# Fitting a minibinder to an Mrr domain protein

A largely helical protein surface that mixes oily side chains with charged ones poses a chemical problem. Covering nonpolar groups releases water and favors association, but covering a charge without offering it a partner is costly. Our target, a restriction endonuclease type IV Mrr domain-containing protein from Gammaproteobacteria, presents such a surface to an 85-residue minibinder.

Target sequence: MSWAQYEKVCEKILKYLFPNDLHGWHSQKRTDDGLNRYDYVCRVRPTTEFWKFVIDHLDSRYVLFEFKNYSGRIKQGQILTTEKYLLERGLRRMAIIMTRVGAEPHAVAMTQGAMREQGKLMLIVNDEKVCEMLHMKERGEDPTDCLFEIADNFLLTLPR

Starting binder: MKEWKVLIIELAAFKYVKKFAKDLSKKDLEKYIDEAFEKVKKKLEDYGLGDDPEVLKYLKDTVTEYWVERYGLKYDDDDDDDDDD

This is the structural model for those sequences.
């Protein structure tokens, strides 16, 4: 139940930020060893330069949202689960992982490997960045510029 | 109140609401609600919201609702390895 509340708040936020950008909010349930939770897959519209980048350069029609309500940094296991969804679904080359505080270095390294080896972009977005996007929207700015900055920093620092 | 403020309050309040054992006394529950309220209030000050009476009322109501629903008498099943969700 606590995860359901967190997921609902995150969903409200994303719909407020990207009301015309994201379409078809599909909730998925996985029932393997009981470790997976519901996530959302959305169809992307080319409404901003960031979403055009996702469609055109990542060849991704969809974006996966994962809502990770951990008090601590997320670990490699949570990245592996997300990466598997991208590999198994086709045209799902991008995920946004919403976390409270971010990821451990080994989890970050795994996201870097996924991008280098398979062109799968997994952005880790913490509560501070979510609040920044909300402020940008209030100021009439484009909140996807925040996502693009995160992606740019990730790509520019990608190890070989 | 403008929607972006509501969303920030709801996200911030959720961050500090914790899971506890089901047998809390009323005094302990009130203490934890007050503690969470003060932590979220300090966070909201970073966004310039910490002294608006309407914001503070909504914050208190939200923190109270989350604590009563989640931590007074219920367990949550999640993937987190600690007792803080």
């Amino acid at each position: 139940m606590s995860w359901a509340q967190y997921e609902k708040v995150c969903e409200k936020i994303l719909k407020y930020l990207f009301p015309n950008d994201l379409h078809g909010w599909h909730s998925q349930k996985r029932t393997d060893d009981g470790l997976n939770r519901y996530d959302y897959v959305c169809r992307v519209r080319p409404t901003t330069e960031f979403w055009k980048f996702v469609i055109d350069h990542l060849d991704s029609r969809y974006v996966l949202f994962e809502f990770k309500n951990y008090s601590g940094r997320i670990k490699q296991g949570q990245i592996l689960t997300t990466e598997k969804y991208l590999l198994e679904r086709g045209l799902r080359r991008m995920a946004i992982i919403m976390t409270r505080v971010g990821a451990e270095p080994h989890a970050v390294a795994m996201t870097q490997g996924a991008m280098r080896e398979q062109g799968k972009l997994m952005l880790i977005v913490n509560d501070e960045k979510v609040c920044e996007m909300l402020h940008m929207k209030e100021r009439g700015e484009d909140p996807t510029d925040c996502l693009f900055e995160i992606a740019d920093n990730f790509l520019l620092t990608l190890p070989r | 109140m403008k929607e972006w403020k509501v969303l920030i309050i709801e996200l911030a309040a959720f961050k500090y609401v914790k899971k506890f054992a089901k047998d809390l006394s009323k005094k302990d529950l009130e203490k934890y609600i007050d503690e969470a309220f003060e932590k979220v209030k300090k966070k909201l000050e970073d966004y310039g919201l910490g002294d608006d009476p309407e914001v503070l009322k909504y914050l208190k109501d939200t923190v109270t609702e989350y604590w009563v629903e989640r931590y007074g008498l219920k367990y949550d099943d999640d993937d987190d390895d600690d007792d803080d969700d």

The structures and binding effects described here, however plausible, are computed predictions and not measurements. Each candidate makes one replacement in the current lead, the best design so far. We begin with the starting binder, which has no reliable placement on the target.

## 1. E69->W

Binder E69 lies in helix 3, with no contacts that can be trusted. Relative to the current lead, E69->W is predicted to weaken the association. The placement stays uncertain, so we cannot tell why a bulky aromatic ring fares worse than the acid.

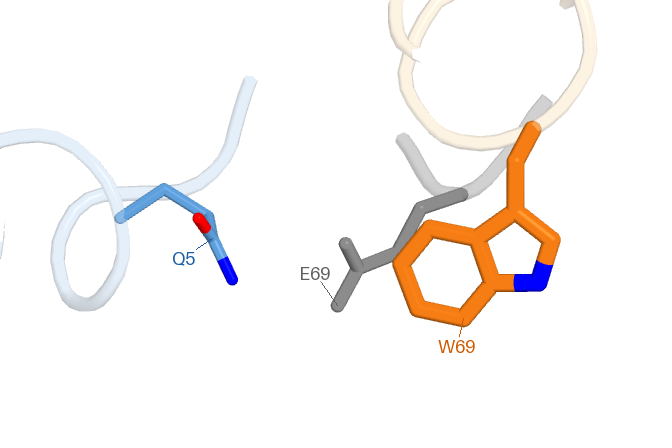
E69->W near target Q5, with the old side chain in gray, the new one in orange and target residues in blue. Throughout, dashed lines are the polar contacts of just the one model drawn; only those that persist from model to model count as bonds in the text.

## 2. D61->N

Binder D61, also in helix 3, has no established partner. Should D61->N be adopted, the target is expected to be held about equally tightly. Removing the charge while keeping the shape leaves the binder's position unresolved, and the lead stands.

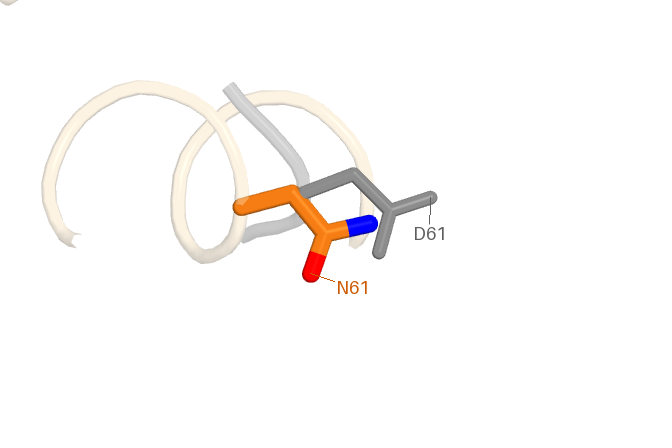
D61->N, with no target residue close enough to be drawn.

## 3. F14->Y

Binder F14 sits in helix 1, its contacts still unknown. Following F14->Y, the modelled complex is less stable. Tyrosine adds a hydroxyl that needs room and a hydrogen-bond partner, but without a dependable pose the cause remains open.

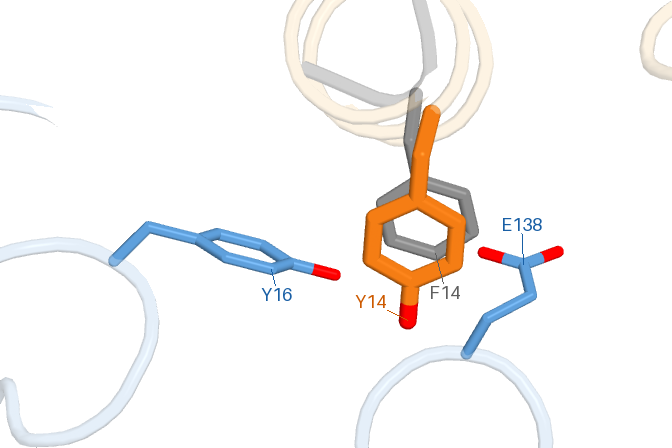
F14->Y with target Y16 and E138, the old binder laid onto the new pose.

## 4. E69->L

We return to binder E69, still without a known partner. Compared with the current lead, E69->L produces looser predicted binding. No clear placement emerges, though two losses with hydrophobic side chains suggest that this position prefers a polar one.

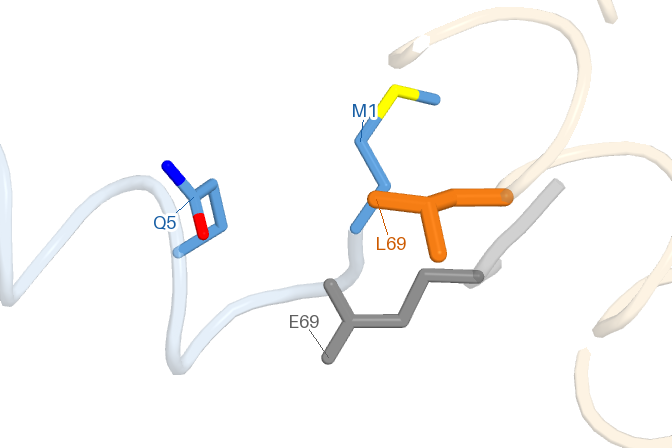
E69->L near target M1 and Q5.

## 5. D77->E

Binder D77 belongs to the acidic tail and has no assignable contacts. D77->E leaves the computed association essentially unaltered. The longer acid makes no lasting contact with the target, which probably explains the indifference, and it is not kept.

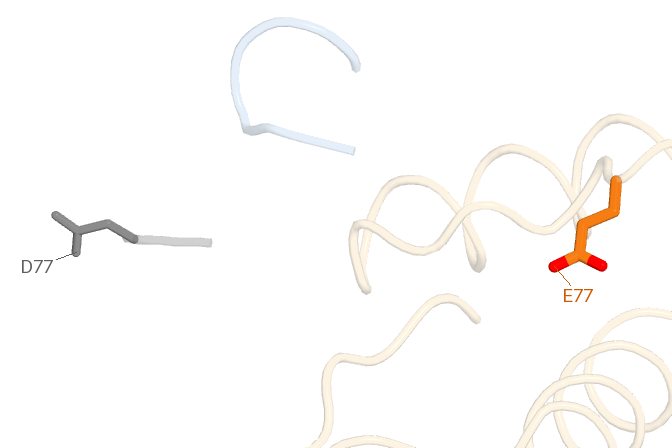
D77->E, the old binder laid onto the new pose, with no target residue close enough to be drawn.

## 6. E10->D

Binder E10 lies in helix 1, and its partners are likewise undefined. With E10->D, the target is predicted to be held about as tightly as before. The shorter side chain keeps its charge, the placement remains doubtful, and the lead is unchanged.

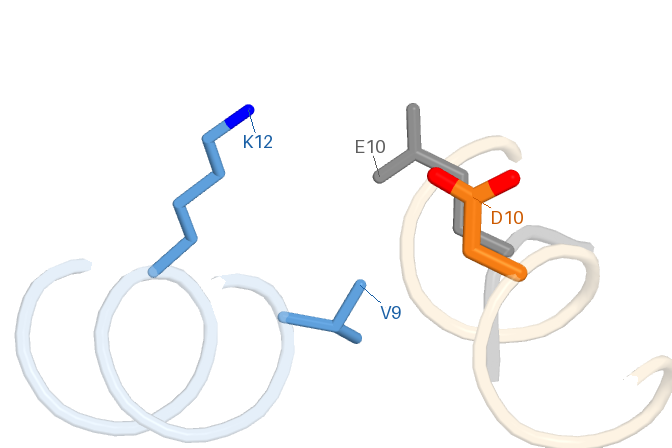
E10->D near target V9 and K12.

## 7. I8->M

Binder I8 is a branched, nonpolar residue in helix 1 with no reliable contacts. Following I8->M, the complex is predicted to be more stable, and this candidate becomes the current lead.

The binder now has a credible placement, with M8 resting against target C131, L134 and H135. Methionine is longer and more flexible than isoleucine, which branches next to the backbone, so it may mold itself better to this largely nonpolar patch.

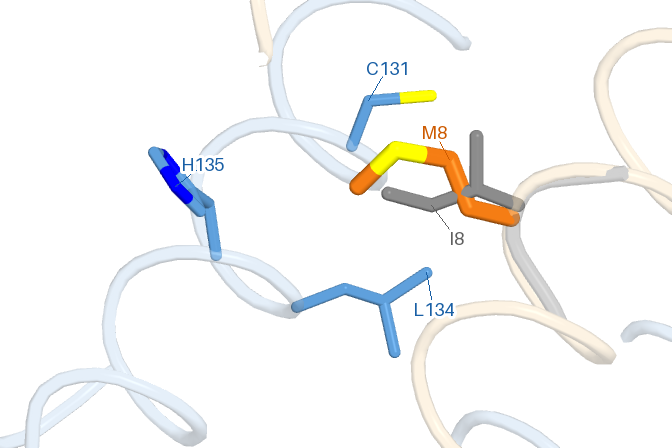
I8->M beside target C131, L134 and H135.

## 8. K5->R

Binder K5, in helix 1, makes no persistent contact with the target. Against the current lead, K5->R produces far looser predicted binding, and the well-defined placement is lost. Both residues are positive, and the contacts do not explain so large an effect.

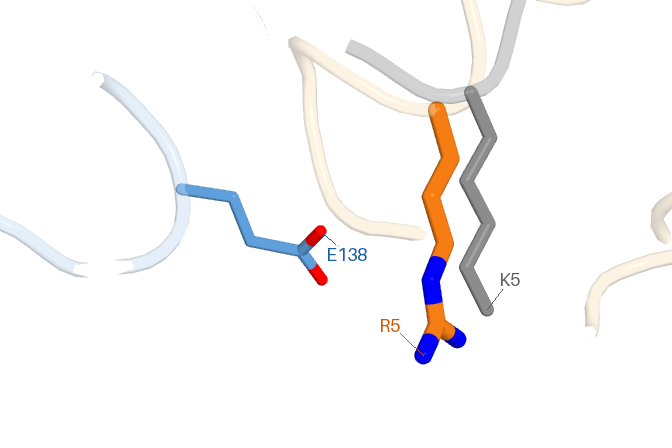
K5->R near target E138.

## 9. Y47->F

Binder Y47, in helix 2, lies against target C131 and H135. Relative to the current lead, Y47->F weakens the modelled association and leaves the pose uncertain. Only a hydroxyl is removed. It may suit the polar surroundings of target H135, although no specific hydrogen bond accounts for the loss.

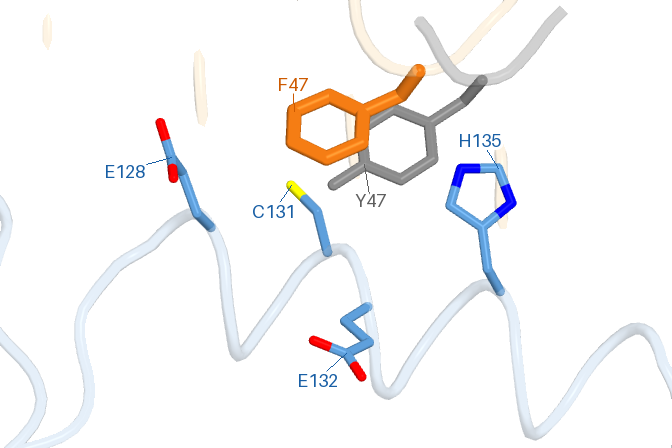
Y47->F with target E128, C131, E132 and H135.

## 10. F14->W

In the current lead, binder F14 covers target Q5, Y6 and V9. Should F14->W be adopted, the target is expected to be held more weakly. The binder no longer settles reliably. Tryptophan and tyrosine both enlarge this residue and both fare worse, which suggests limited room.

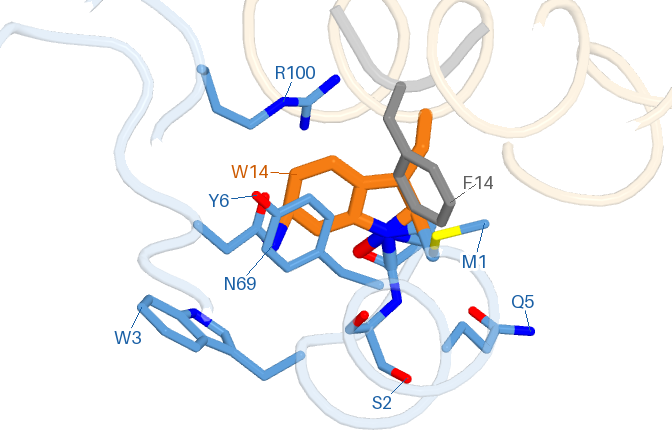
F14->W among target M1, S2, W3, Q5, Y6, N69 and R100.

## 11. F14->L

The next replacement again concerns binder F14 and its contacts with target Q5, Y6 and V9. Following F14->L, the computed complex is more stable, so L14 joins M8 in the current lead.

Leucine touches the same target residues, and binder L11 now also meets target V9. A smaller nonpolar side chain probably lets helix 1 seat more closely, which would also account for the losses with tyrosine and tryptophan.

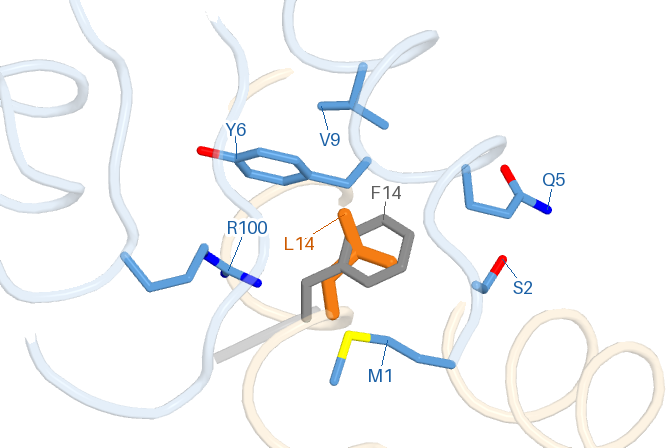
F14->L among target M1, S2, Q5, Y6, V9 and R100.

## 12. E3->K

Binder E3, near the start of helix 1, leans on target Y16. Compared with the current lead, E3->K produces looser predicted binding. Lysine still touches Y16, so the contacts offer no explanation. Charge may matter, since an acid near a helix's amino end generally stabilizes it and a base does not.

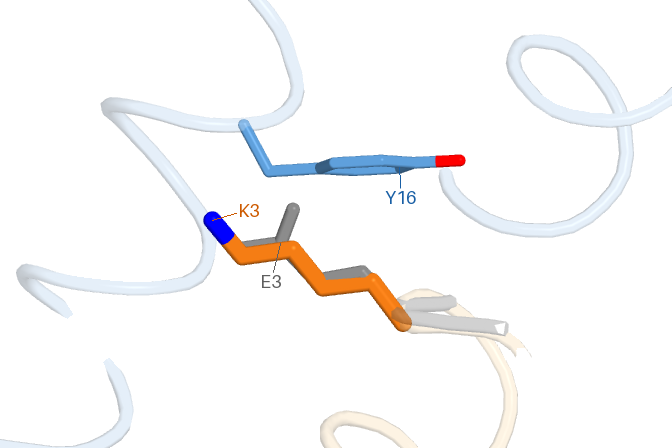
E3->K beside target Y16.

## 13. E69->Q

Binder E69 now forms a hydrogen bond with target Q5. E69->Q does not appreciably alter the predicted association, and the lead stays as it is.

Glutamine preserves that bond, while binder K2 gains a salt bridge to target E138 with no net benefit. Position 69 seems to value hydrogen bonding over charge. That fits the losses with tryptophan and leucine, though those were tried before the binder had a clear pose.

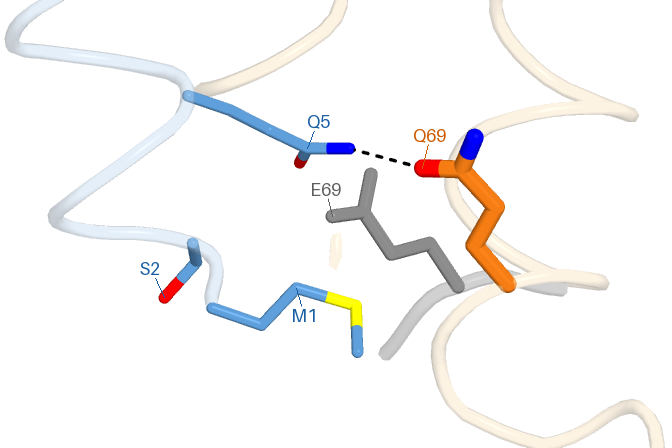
E69->Q near target M1, S2 and Q5.

## 14. R70->I

Binder R70, in helix 3, only grazes target S2. With R70->I, the target is expected to be held more weakly. Yet isoleucine packs against S2, and binder K18 gains a hydrogen bond to the backbone of target N69. Added contacts need not mean improvement, and a long polar side chain may simply suit the target's amino terminus better.

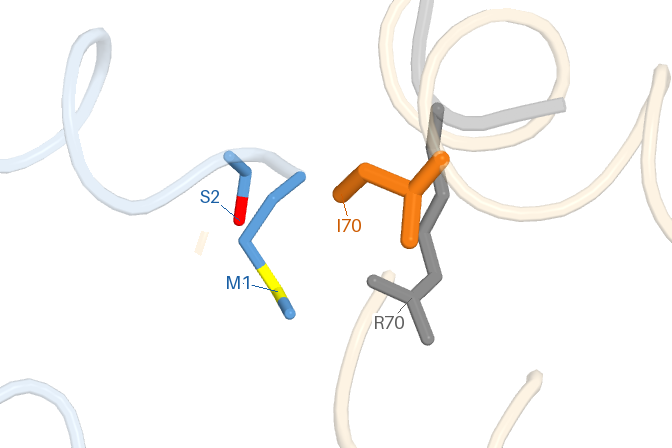
R70->I near target M1 and S2.

## 15. E10->Y

Binder E10 rests on target V9 and forms a salt bridge with target K12. Following E10->Y, the modelled complex is far less stable and has no trustworthy pose. Tyrosine removes the countercharge for K12 and adds bulk. Either could be responsible, and both fit the earlier neutral result with the small, acidic aspartate.

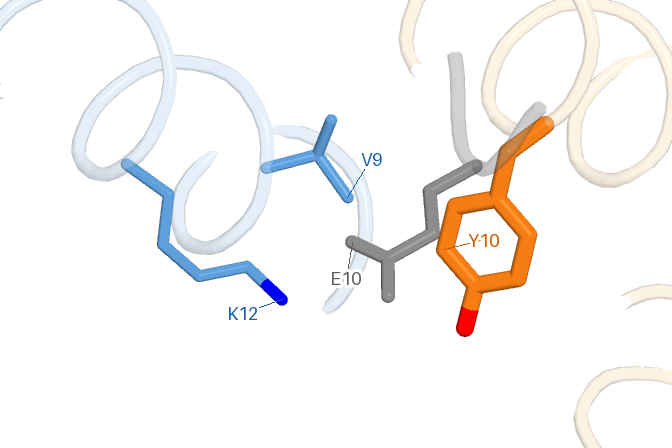
E10->Y near target V9 and K12, the variant laid onto the earlier design's pose.

## 16. D46->K

Binder D46, in helix 2, has no steady partner on the target. Compared with the current lead, D46->K produces tighter predicted binding and is carried forward alongside M8 and L14.

K46 forms a salt bridge with target E128, likely turning a repulsion between acids into an attraction. Elsewhere, binder K2 pairs with target E138, binder W4 hydrogen-bonds to that same acid, and binder L14 reaches target M1. Some of the gain may come from these adjustments.

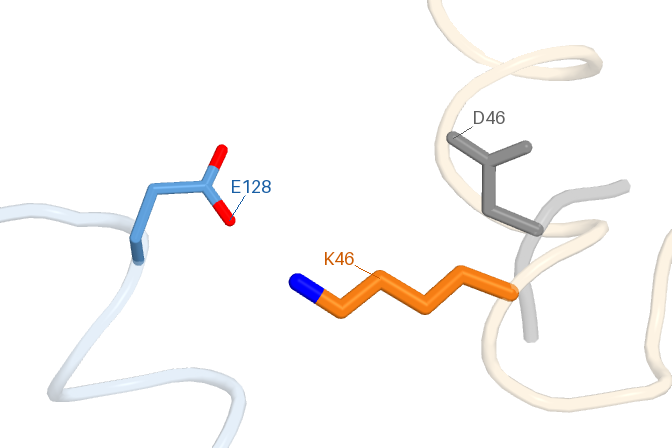
D46->K beside target E128.

## 17. W4->S

Binder W4, in helix 1, lies against target Y16, H135 and E138 and hydrogen-bonds to E138. Relative to the current lead, W4->S leaves the predicted association about the same, so W4 stays.

Serine keeps the hydrogen bond and touches target Y16 and L134. Binder K2 and K5 add contacts with target E138, and binder M8 meets target H135, while binder R70 loses its hydrogen bond to the backbone of target M1. The retained bond and the neighbors' adjustments may compensate for the missing ring.

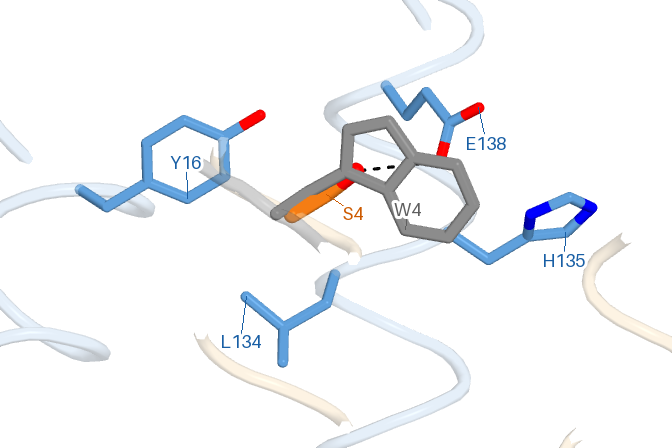
W4->S among target Y16, L134, H135 and E138.

## 18. K43->L

Binder K43, in helix 2, just brushes target E128. Should K43->L be adopted, the target is predicted to be held about equally tightly. Leucine makes no lasting contact, and the bond from binder R70 to the backbone of target M1 disappears. K43 probably adds little with K46 already paired to that acid, and the lead is retained.

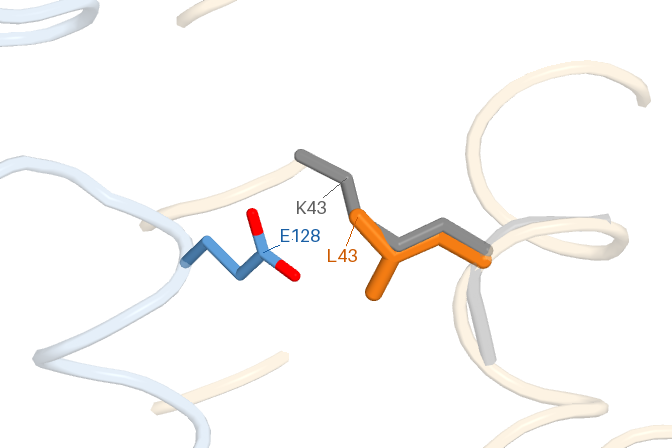
K43->L near target E128.

## What this target wants from a binder

The best design is candidate 16, carrying I8->M + F14->L + D46->K. It is predicted to bind far better than the starting binder, with a well-defined interface.

Final binder: MKEWKVLMIELAALKYVKKFAKDLSKKDLEKYIDEAFEKVKKKLEKYGLGDDPEVLKYLKDTVTEYWVERYGLKYDDDDDDDDDD

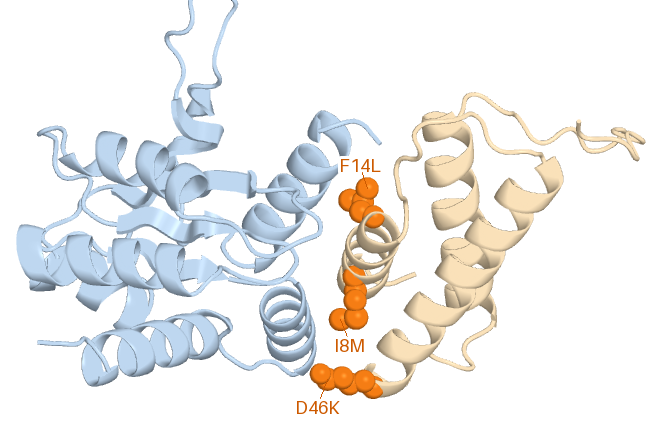
The final complex, with the target in pale blue, the binder in pale orange and side chains that differ from the start as orange spheres.

The predictions favor a row of aliphatic side chains along binder helix 1. Flexible M8 covers target C131 and L134, and compact L14 fits against target M1, Q5, Y6 and V9. Binder L7 contacts target K12, I13, Y16 and L134, while binder L11 contacts target Y6, V9, I13, D127 and V130 and makes a backbone hydrogen bond with target R100. Neither L7 nor L11 was varied, so their importance is inferred from structure alone.

Around this core, the models favor matched charges: an acid at binder position 10 for target K12, and lysine at binder position 46 for target E128. On the binder, they also prefer tyrosine at 47, a polar side chain at 69 and arginine over isoleucine at 70, and they accept either tryptophan or serine at 4, each hydrogen-bonding to target E138. Binder K2 also pairs with E138, and binder Y66 hydrogen-bonds to target Q5, though neither was varied.

The predictions argue against aromatic rings at binder positions 10 and 14, hydrophobic replacements at 69, lysine at 3 and arginine at 5. That last result, like the one for Y47->F, shows that even a conservative replacement needs checking.